# Mutating a minibinder against a Halomonas DUF2170 protein

The target is a DUF2170 domain-containing protein from Halomonas.

Target sequence: MNTQTRLEAVKYSVEQSELTWPSADITLDQDNDSLVFTLKDYGDLPVTLTHCEQEWLVMTEVAPTSAVENINAFNDALLRLGMTLPLVSVGIHTLGDEDYYVVYGQLFADCKLEAISAEVEACAQAALEIADLIG

Starting binder: GPTFKERVLGNLLVEAVKSDDLTVKRVAVRYIEKKFPDSLEAIFAQAAEQAGGSAEEYRRKFEELKAEVEQ

Predicted starting complex, target first:
Amino acid sequence: MNTQTRLEAVKYSVEQSELTWPSADITLDQDNDSLVFTLKDYGDLPVTLTHCEQEWLVMTEVAPTSAVENINAFNDALLRLGMTLPLVSVGIHTLGDEDYYVVYGQLFADCKLEAISAEVEACAQAALEIADLIG
Amino acid sequence: GPTFKERVLGNLLVEAVKSDDLTVKRVAVRYIEKKFPDSLEAIFAQAAEQAGGSAEEYRRKFEELKAEVEQ
Repeated sequence: MNTQTRLEAVKYSVEQSELTWPSADITLDQDNDSLVFTLKDYGDLPVTLTHCEQEWLVMTEVAPTSAVENINAFNDALLRLGMTLPLVSVGIHTLGDEDYYVVYGQLFADCKLEAISAEVEACAQAALEIADLIG
Repeated sequence: GPTFKERVLGNLLVEAVKSDDLTVKRVAVRYIEKKFPDSLEAIFAQAAEQAGGSAEEYRRKFEELKAEVEQ
């Protein structure tokens, strides 16, 4: 089964699910082989779901690293507190010509839909928490 | 015994107290107080266990950090 078919199946399953689910518009981004969850209750925060070989990657951008005055001190603090963020990790990812703080999590490719739902919301919550620490 | 998160946050507090950097101090104070307000005493006890002293001393140090980052 190719990546697009797997993503379409997930989108359909989420849309038909009886699970409690964060309110989101779900868009298939074919160019990037991803689903984008635009979370209405999180200020339209986009959270992406991408299929990698044997896992799902759930990720959202927090802020450019240039938003932080002392990046070395802030990164040290983030690495320490990051172990308390449920279900997610913190990273730096280059997008275009800027580095961004991101939050992300990885799930087995055959995980239950509930795990994807929990991961999407965990990323959103952590992103808002880290953004607050930056602000 | 103490939870994993309490041990981590106790360590974060010890590092914030030792640091000369206001960013480290501000992050630690904001994160601990906003996210874990019901765990403060356990976090102070963990800081004391890790670095010496008492939970009472770390309560006072935490209040001093809050005042410092407010300036």

Every structure here is a computed model of the binder with its target, and every outcome is a prediction from those models, not a measurement.

## 1. Positions 21 and 27

The binder receives D to N at position 21 and V to Y at position 27. Its loop residue D21 hydrogen-bonds to target N70 and touches A73, while V27, in helix 2, sits against target F74, A77 and L133.

The mutant badly underperforms the starting design in silico, and cannot be placed reliably on the target. Tyrosine may be too large for the hydrophobic patch that valine fits, though the lost charge at 21 could also matter.

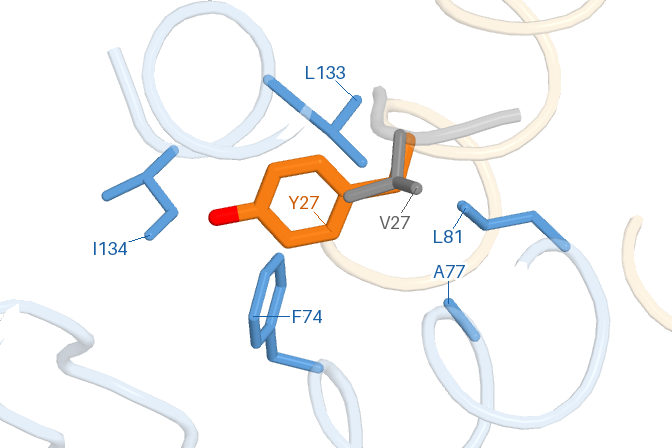
V to Y at binder position 27 near target F74, A77 and L133, with the old side chain in gray, the new one in orange and target residues in blue. In every panel, a dashed line is a polar contact in that particular model; some don't hold up in repeat predictions, and the text doesn't count them.

## 2. Position 15

The single mutation is E to V at position 15, where the helix 1 glutamate rests against target R80.

The modelled interface is essentially unchanged, so the starting design remains the current lead. Valine also touches R80, suggesting that this contact does not need a negative charge.

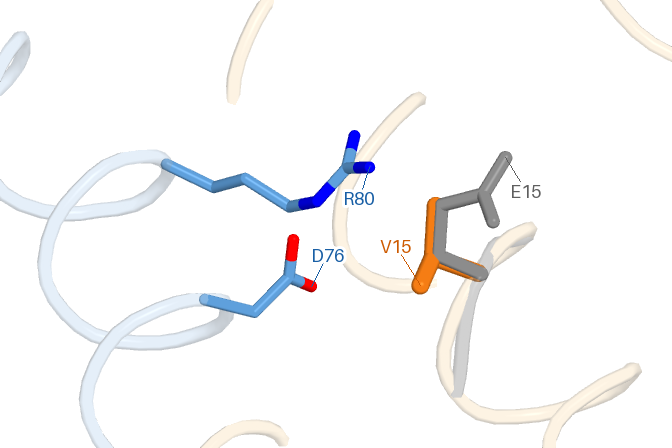
E to V at position 15, beside target D76 and R80.

## 3. Positions 15 and 34

Here E to G at position 15 accompanies K to A at position 34. Binder E15 contacts target R80, and K34, in helix 2, forms a salt bridge with target D132.

The modelled interface deteriorates, and the binding pose becomes uncertain. Alanine cannot make the salt bridge, and glycine tends to destabilize helices, so either mutation could be responsible.

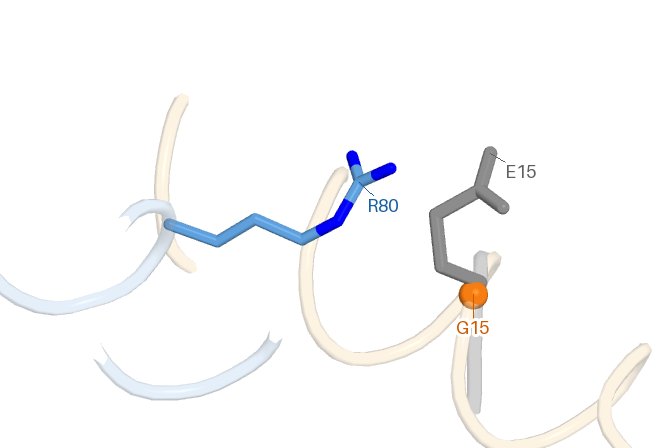
E to G at position 15, next to target R80.

## 4. Positions 5, 23, 31 and 36

This mutant combines K to P at position 5, T to P at position 23, Y to W at position 31 and F to R at position 36. In helix 1, K5 hydrogen-bonds to the backbone of target T84. In helix 2, T23 touches target F74, while Y31 lies against target L81, L85 and L133 and hydrogen-bonds to T84. The binder's loop residue F36 only grazes T84.

The combination underperforms in silico, with no dependable pose to inspect. Proline lacks the backbone NH that helices use for hydrogen bonding, making it a suspect, but tryptophan's extra bulk is another.

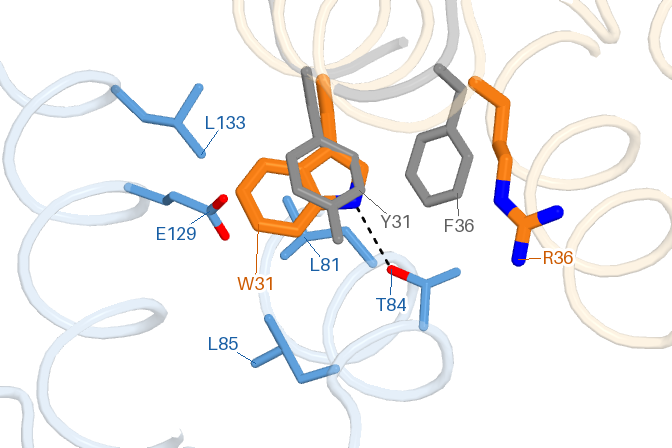
Y to W at position 31 and F to R at position 36, with target L81, T84, L85, E129 and L133.

## 5. Positions 30 and 31

Neighbours in helix 2 change together: R to Q at position 30 and Y to M at position 31. R30 hydrogen-bonds to the backbone of target D132, and Y31 engages the target's leucines and T84.

Against the current lead, the modelled interface deteriorates. The new contacts cannot be read with confidence. Methionine has neither ring nor hydroxyl, and glutamine has less reach than arginine, so both may contribute.

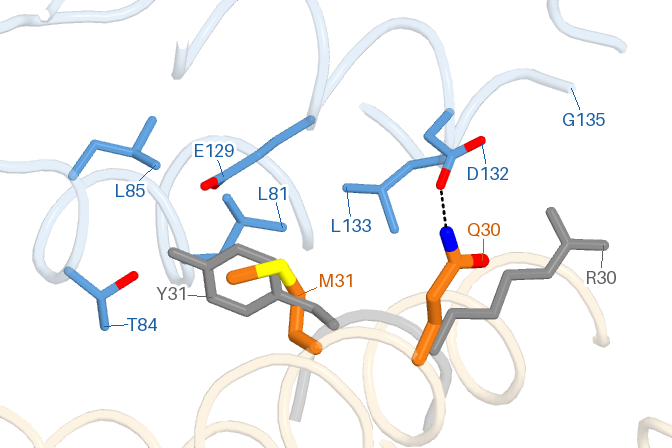
Y to M at position 31 and R to Q at position 30, near target L81, T84, D132 and L133.

## 6. Position 24

The mutation is V to I at position 24, a helix 2 site that contacts target A73.

The modelled interface improves, and this mutant becomes the current lead. Isoleucine now meets target A77. The small alanines on this target helix probably leave room that a longer hydrophobic side chain fills better.

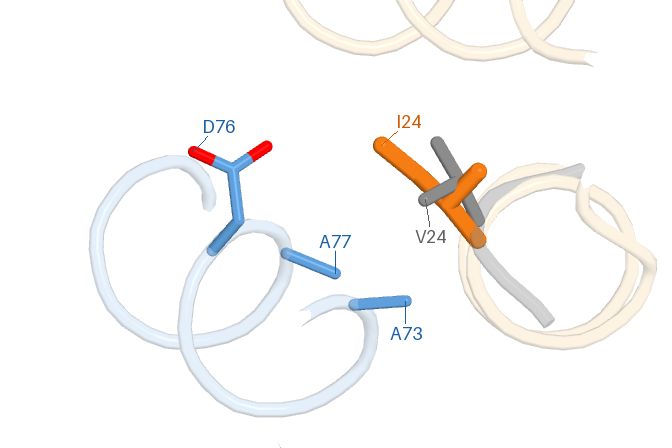
V to I at position 24, facing target A73, D76 and A77.

## 7. Position 31

Next comes Y to S at position 31. In the current lead, the tyrosine lies against target L81 and L133 and hydrogen-bonds to T84.

This mutant underperforms in silico. Serine keeps only the L81 contact. Although it has a hydroxyl, it appears too short to reach T84 or cover the hydrophobic surface beneath the ring.

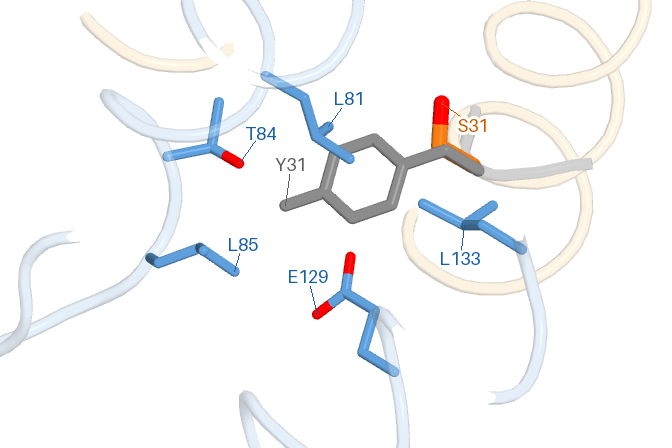
Y to S at position 31, with target L81, T84, L85 and L133.

## 8. Positions 9 and 31

L to F at position 9 is paired with Y to R at position 31. L9, in helix 1, touches target T84, the same residue to which binder Y31 hydrogen-bonds.

The modelled interface deteriorates sharply, and no trustworthy pose emerges. Placing arginine's charge among the target's leucines is plausibly costly, although crowding by phenylalanine cannot be excluded.

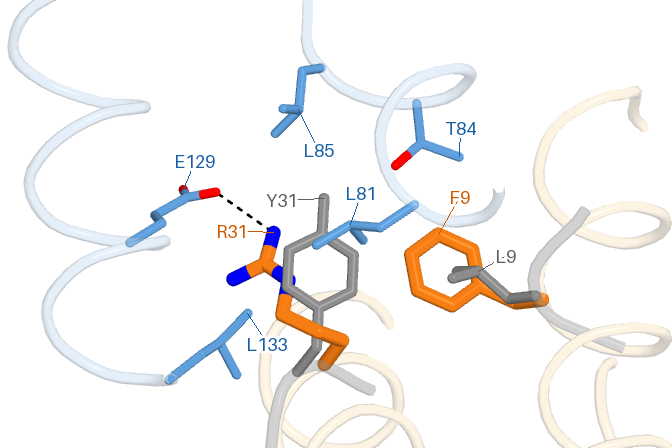
Y to R at position 31 and L to F at position 9, around target L81, T84, L85 and L133.

## 9. Positions 15 and 24

This mutant carries E to V at position 15 and I to Y at position 24. Beforehand, E15 contacts target R80 and I24 contacts target A77.

It outperforms the current lead in silico, and both mutations are carried forward. V15 still touches R80. Y24 spreads across target A73, D76 and A77 and hydrogen-bonds to D76 and R80, while binder T23 loses a contact with A73.

Since valine at 15 makes little difference alone in mutant 2, tyrosine is the likely source of the gain. Its ring can cover the alanines while its hydroxyl reaches the charged residues beside them.

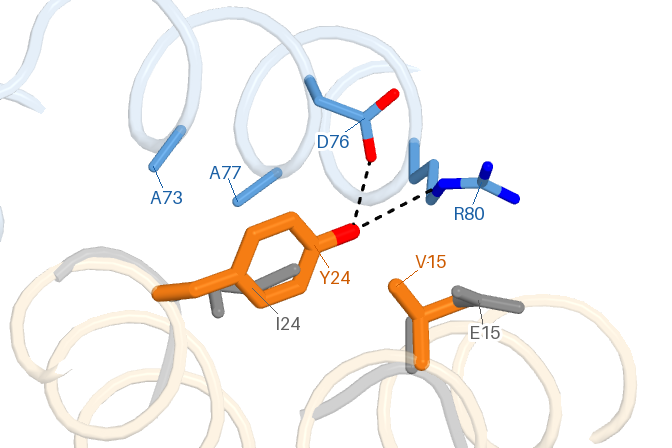
I to Y at position 24 and E to V at position 15, with target A73, D76, A77 and R80.

## 10. Positions 4, 11, 24 and 35

The mutations are F to M at position 4, N to G at position 11, Y to V at position 24 and K to Q at position 35. In helix 1, F4 touches target M83 and N11 hydrogen-bonds to target R80. In helix 2, Y24 bonds to target D76 and R80, and K35 forms a salt bridge with target E129.

In silico, the mutant underperforms by a wide margin. M4 retains the M83 contact, but V24 reaches only target A73, and G11 and Q35 make no lasting contact. Binder K5 also loses its bond to target T84, and V27 parts from target L133. These losses apparently outweigh a new salt bridge from K34 to target E129 and a contact from T23 to target A73.

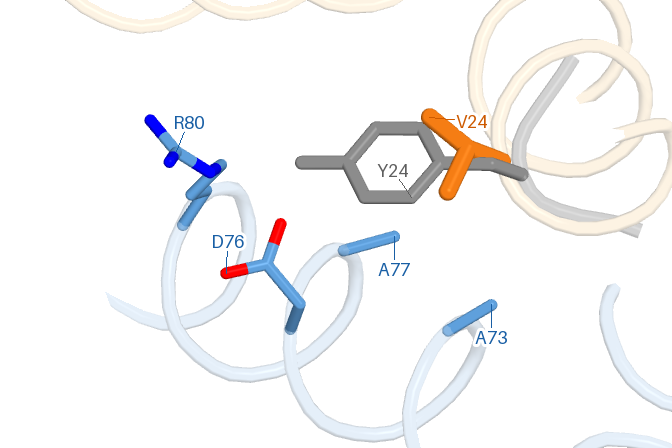
Y to V at position 24, opposite target A73, D76, A77 and R80.

## 11. Positions 5, 15, 31 and 36

Here the binder takes K to I at position 5, V to G at position 15, Y to F at position 31 and F to K at position 36. K5 and Y31 hydrogen-bond to target T84, F36 brushes it, and V15 touches target R80.

The modelled interface deteriorates greatly. I5 still touches T84 and F31 covers target L81, L85 and L133, but neither hydrogen-bonds to T84. G15 and K36 have no stable partner, and binder L9, Y24 and K35 each lose an interaction. Polar contacts with T84 may therefore matter, though glycine could also be loosening helix 1.

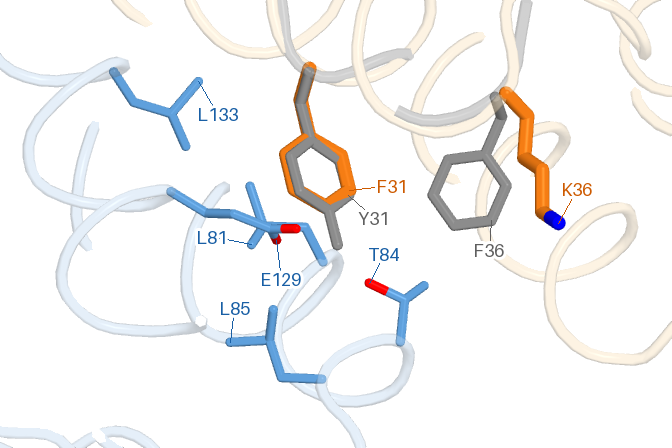
Y to F at position 31 and F to K at position 36, near target L81, T84, L85 and L133.

## 12. Positions 4, 12, 34 and 36

This set is F to Y at position 4, L to K at position 12, K to M at position 34 and F to Y at position 36. F4 contacts target M83, and L12, in helix 1, sits against target A77 and R80. K34 pairs with target D132, and F36 skims target T84.

The mutant heavily underperforms in silico, and its placement is unreliable. Lysine at 12 would bring positive charge into a largely hydrophobic spot beside R80, and methionine at 34 cannot form a salt bridge. Both are plausible causes, but neither is tested alone.

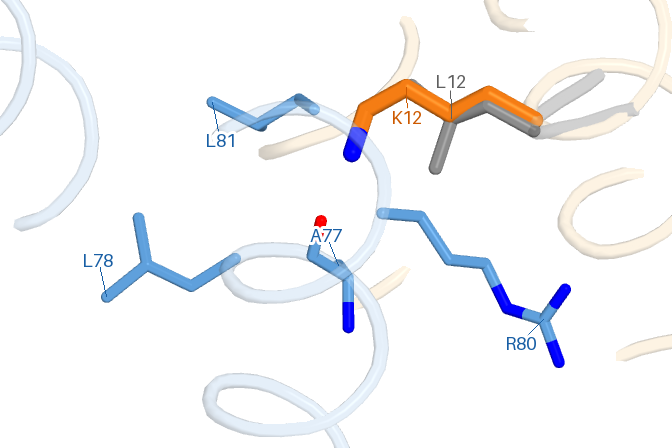
L to K at position 12, with the mutant overlaid on the current lead's pose near target A77, L78, R80 and L81.

## 13. Positions 12, 15, 21 and 34

The mutant has L to F at position 12, V to E at position 15, D to E at position 21 and K to R at position 34. L12 touches target A77 and R80, V15 touches target R80, D21 bonds to target N70, and K34 pairs with target D132.

The modelled interface holds about level, and the current lead stays. F12 additionally reaches target L81, E21 and R34 preserve their predecessors' contacts, and E15 only grazes R80. Binder T23 gains contacts with target N70 and A73, while Y24 loses its bond to target D76. Keeping the chemical character at 12, 21 and 34 seems to be tolerated, although gains and losses may be cancelling.

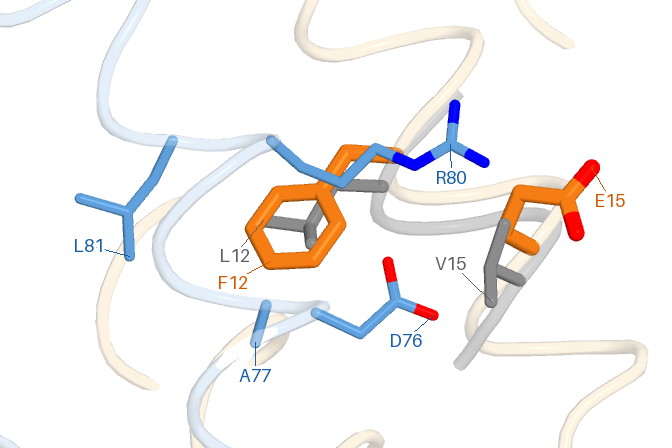
L to F at position 12 and V to E at position 15, with target D76, A77, R80 and L81.

## 14. Position 7

R to K at position 7 changes a helix 1 residue with no persistent target contact.

In silico, the mutant performs much like the current lead and is not kept. Lysine also stays off the target, so a swap that preserves charge probably has little to disturb.

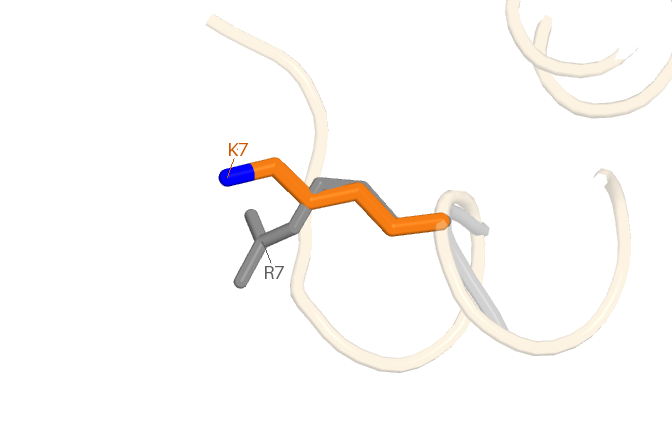
R to K at position 7, with no target residue near enough to show.

## 15. Positions 7 and 21

R to K at position 7 returns alongside D to E at position 21. R7 is off the interface, while D21 hydrogen-bonds to target N70 and touches A73.

There is no appreciable change in the modelled interface, and neither mutation is adopted. E21 keeps the same partners, and binder T23 picks up a contact with N70. The loop seems able to accommodate either acidic residue.

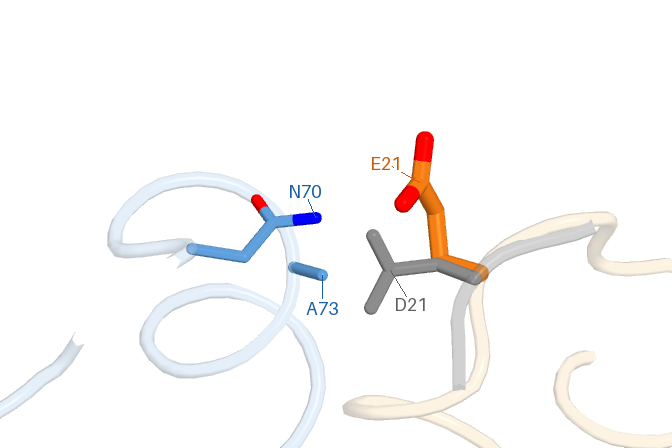
D to E at position 21, beside target N70 and A73.

## 16. Positions 11, 21, 23 and 41

This mutant combines N to I at position 11, D to E at position 21, T to V at position 23 and E to P at position 41. N11 hydrogen-bonds to target R80, D21 bonds to target N70, and T23 touches target F74. E41, in helix 3, has no regular target partner.

The modelled interface improves, and all four mutations enter the current lead. V23 contacts both N70 and F74, and E21 maintains the N70 bond. I11 only brushes R80, and P41 stays off the target.

Valine replaces threonine's hydroxyl with a methyl group, which may suit the F74 ring. That effect is not isolated, however, and the contacts do not explain any benefit from I11 or P41.

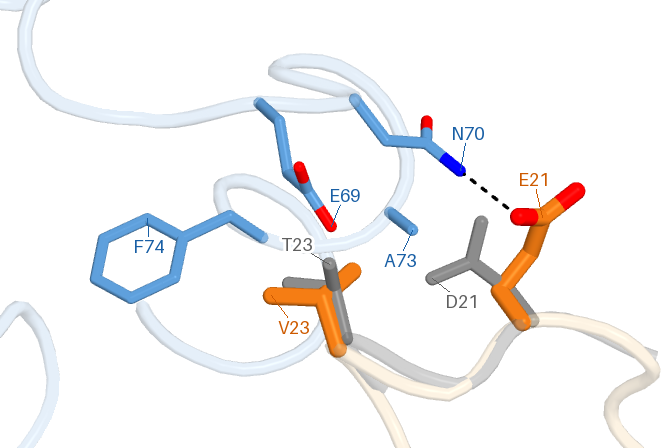
D to E at position 21 and T to V at position 23, near target N70, A73 and F74.

## 17. Positions 7, 15, 23 and 24

The mutations are R to K at position 7, V to E at position 15, V to T at position 23 and Y to I at position 24. R7 is off the interface, and V15 lightly touches target D76 and R80. V23 contacts target N70 and F74, while Y24 covers target A73 and A77 and bonds to D76 and R80.

The result underperforms severely in silico. K7 remains unengaged, E15 contacts R80, and T23 touches A73 and F74. I24 reaches only A73, and binder L12 loses target A77. The mutations at 7 and 15 look neutral in earlier mutants, which points to the loss of tyrosine, perhaps compounded by threonine at 23.

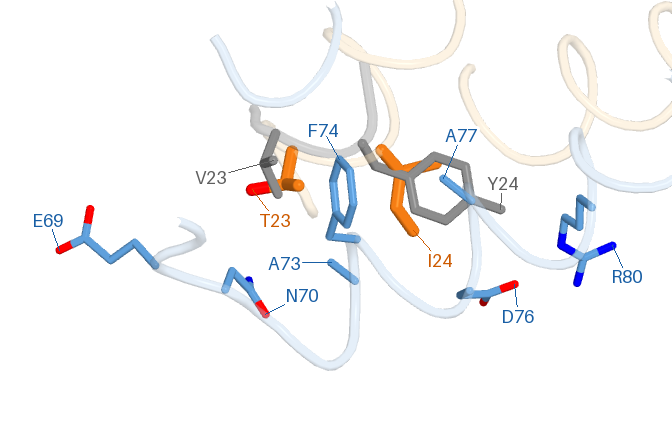
Y to I at position 24 and V to T at position 23, with target N70, A73, F74, D76, A77 and R80.

## 18. Positions 21 and 24

E to L at position 21 comes with Y to E at position 24. E21 hydrogen-bonds to target N70, and Y24 to target D76 and R80.

The modelled interface deteriorates steeply, leaving the current lead in place. L21 loses the N70 bond and scarcely reaches target A73. E24 touches A73 but puts its negative charge close to D76, and binder R30 loses contact with target L133. Repulsion and the missing hydrogen bonds probably both contribute.

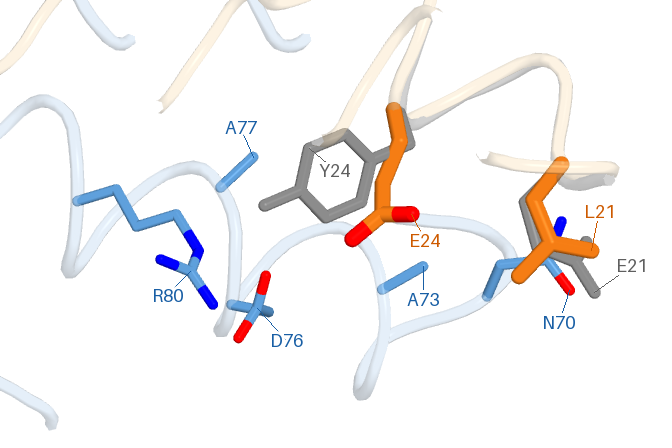
Y to E at position 24 and E to L at position 21, near target N70, A73, D76 and R80.

## The final design and what the target wants

The best design is mutant 16, which far outperforms the starting binder in silico and has a confidently predicted interface. It differs from the start by carrying I11, V15, E21, V23, Y24 and P41.

Final binder: GPTFKERVLGILLVVAVKSDELVYKRVAVRYIEKKFPDSLPAIFAQAAEQAGGSAEEYRRKFEELKAEVEQ

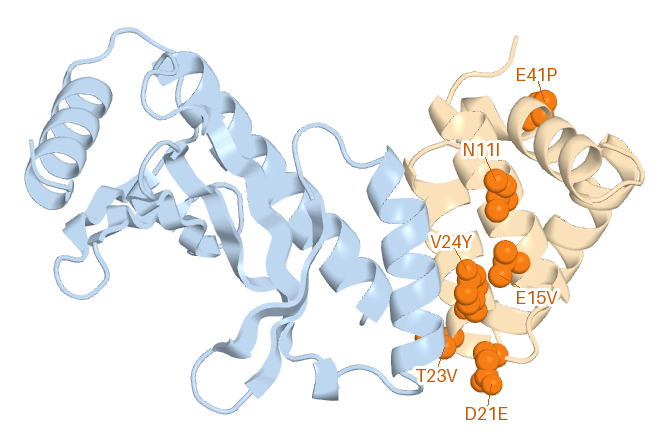
The final complex, with the target in pale blue, the binder in pale orange and side chains that differ from the start as orange spheres.

The predictions favor a hydrophobic binder face with tyrosines at 24 and 31. Y24 covers target A73 and A77 while hydrogen-bonding to D76 and R80. Y31 covers target L81, L85 and L133 while bonding to T84. Every mutant that replaces either tyrosine fares worse, although only serine at 31 is tested alone.

Around them, the favored design has compact valines at 23 and 27 against target F74, and a hydrophobic residue at 12 against target A77 and R80. Binder F4, V8 and L9 cover the patch at target M83 and T84. Polar contacts complete the interface: K5 bonds to the backbone of target T84, an acidic residue at 21 meets target N70, and basic residues at 30, 34 and 35 engage the target around D132 and E129. Positions 7 and 15 allow some variation.

On the less direct evidence of combined mutations, the predictions favor avoiding positive charge at 12 or 31, negative charge at 24, a bulky ring at 27, and glycine or proline in the two contacting helices. They also favor keeping the positive charges at 34 and 35.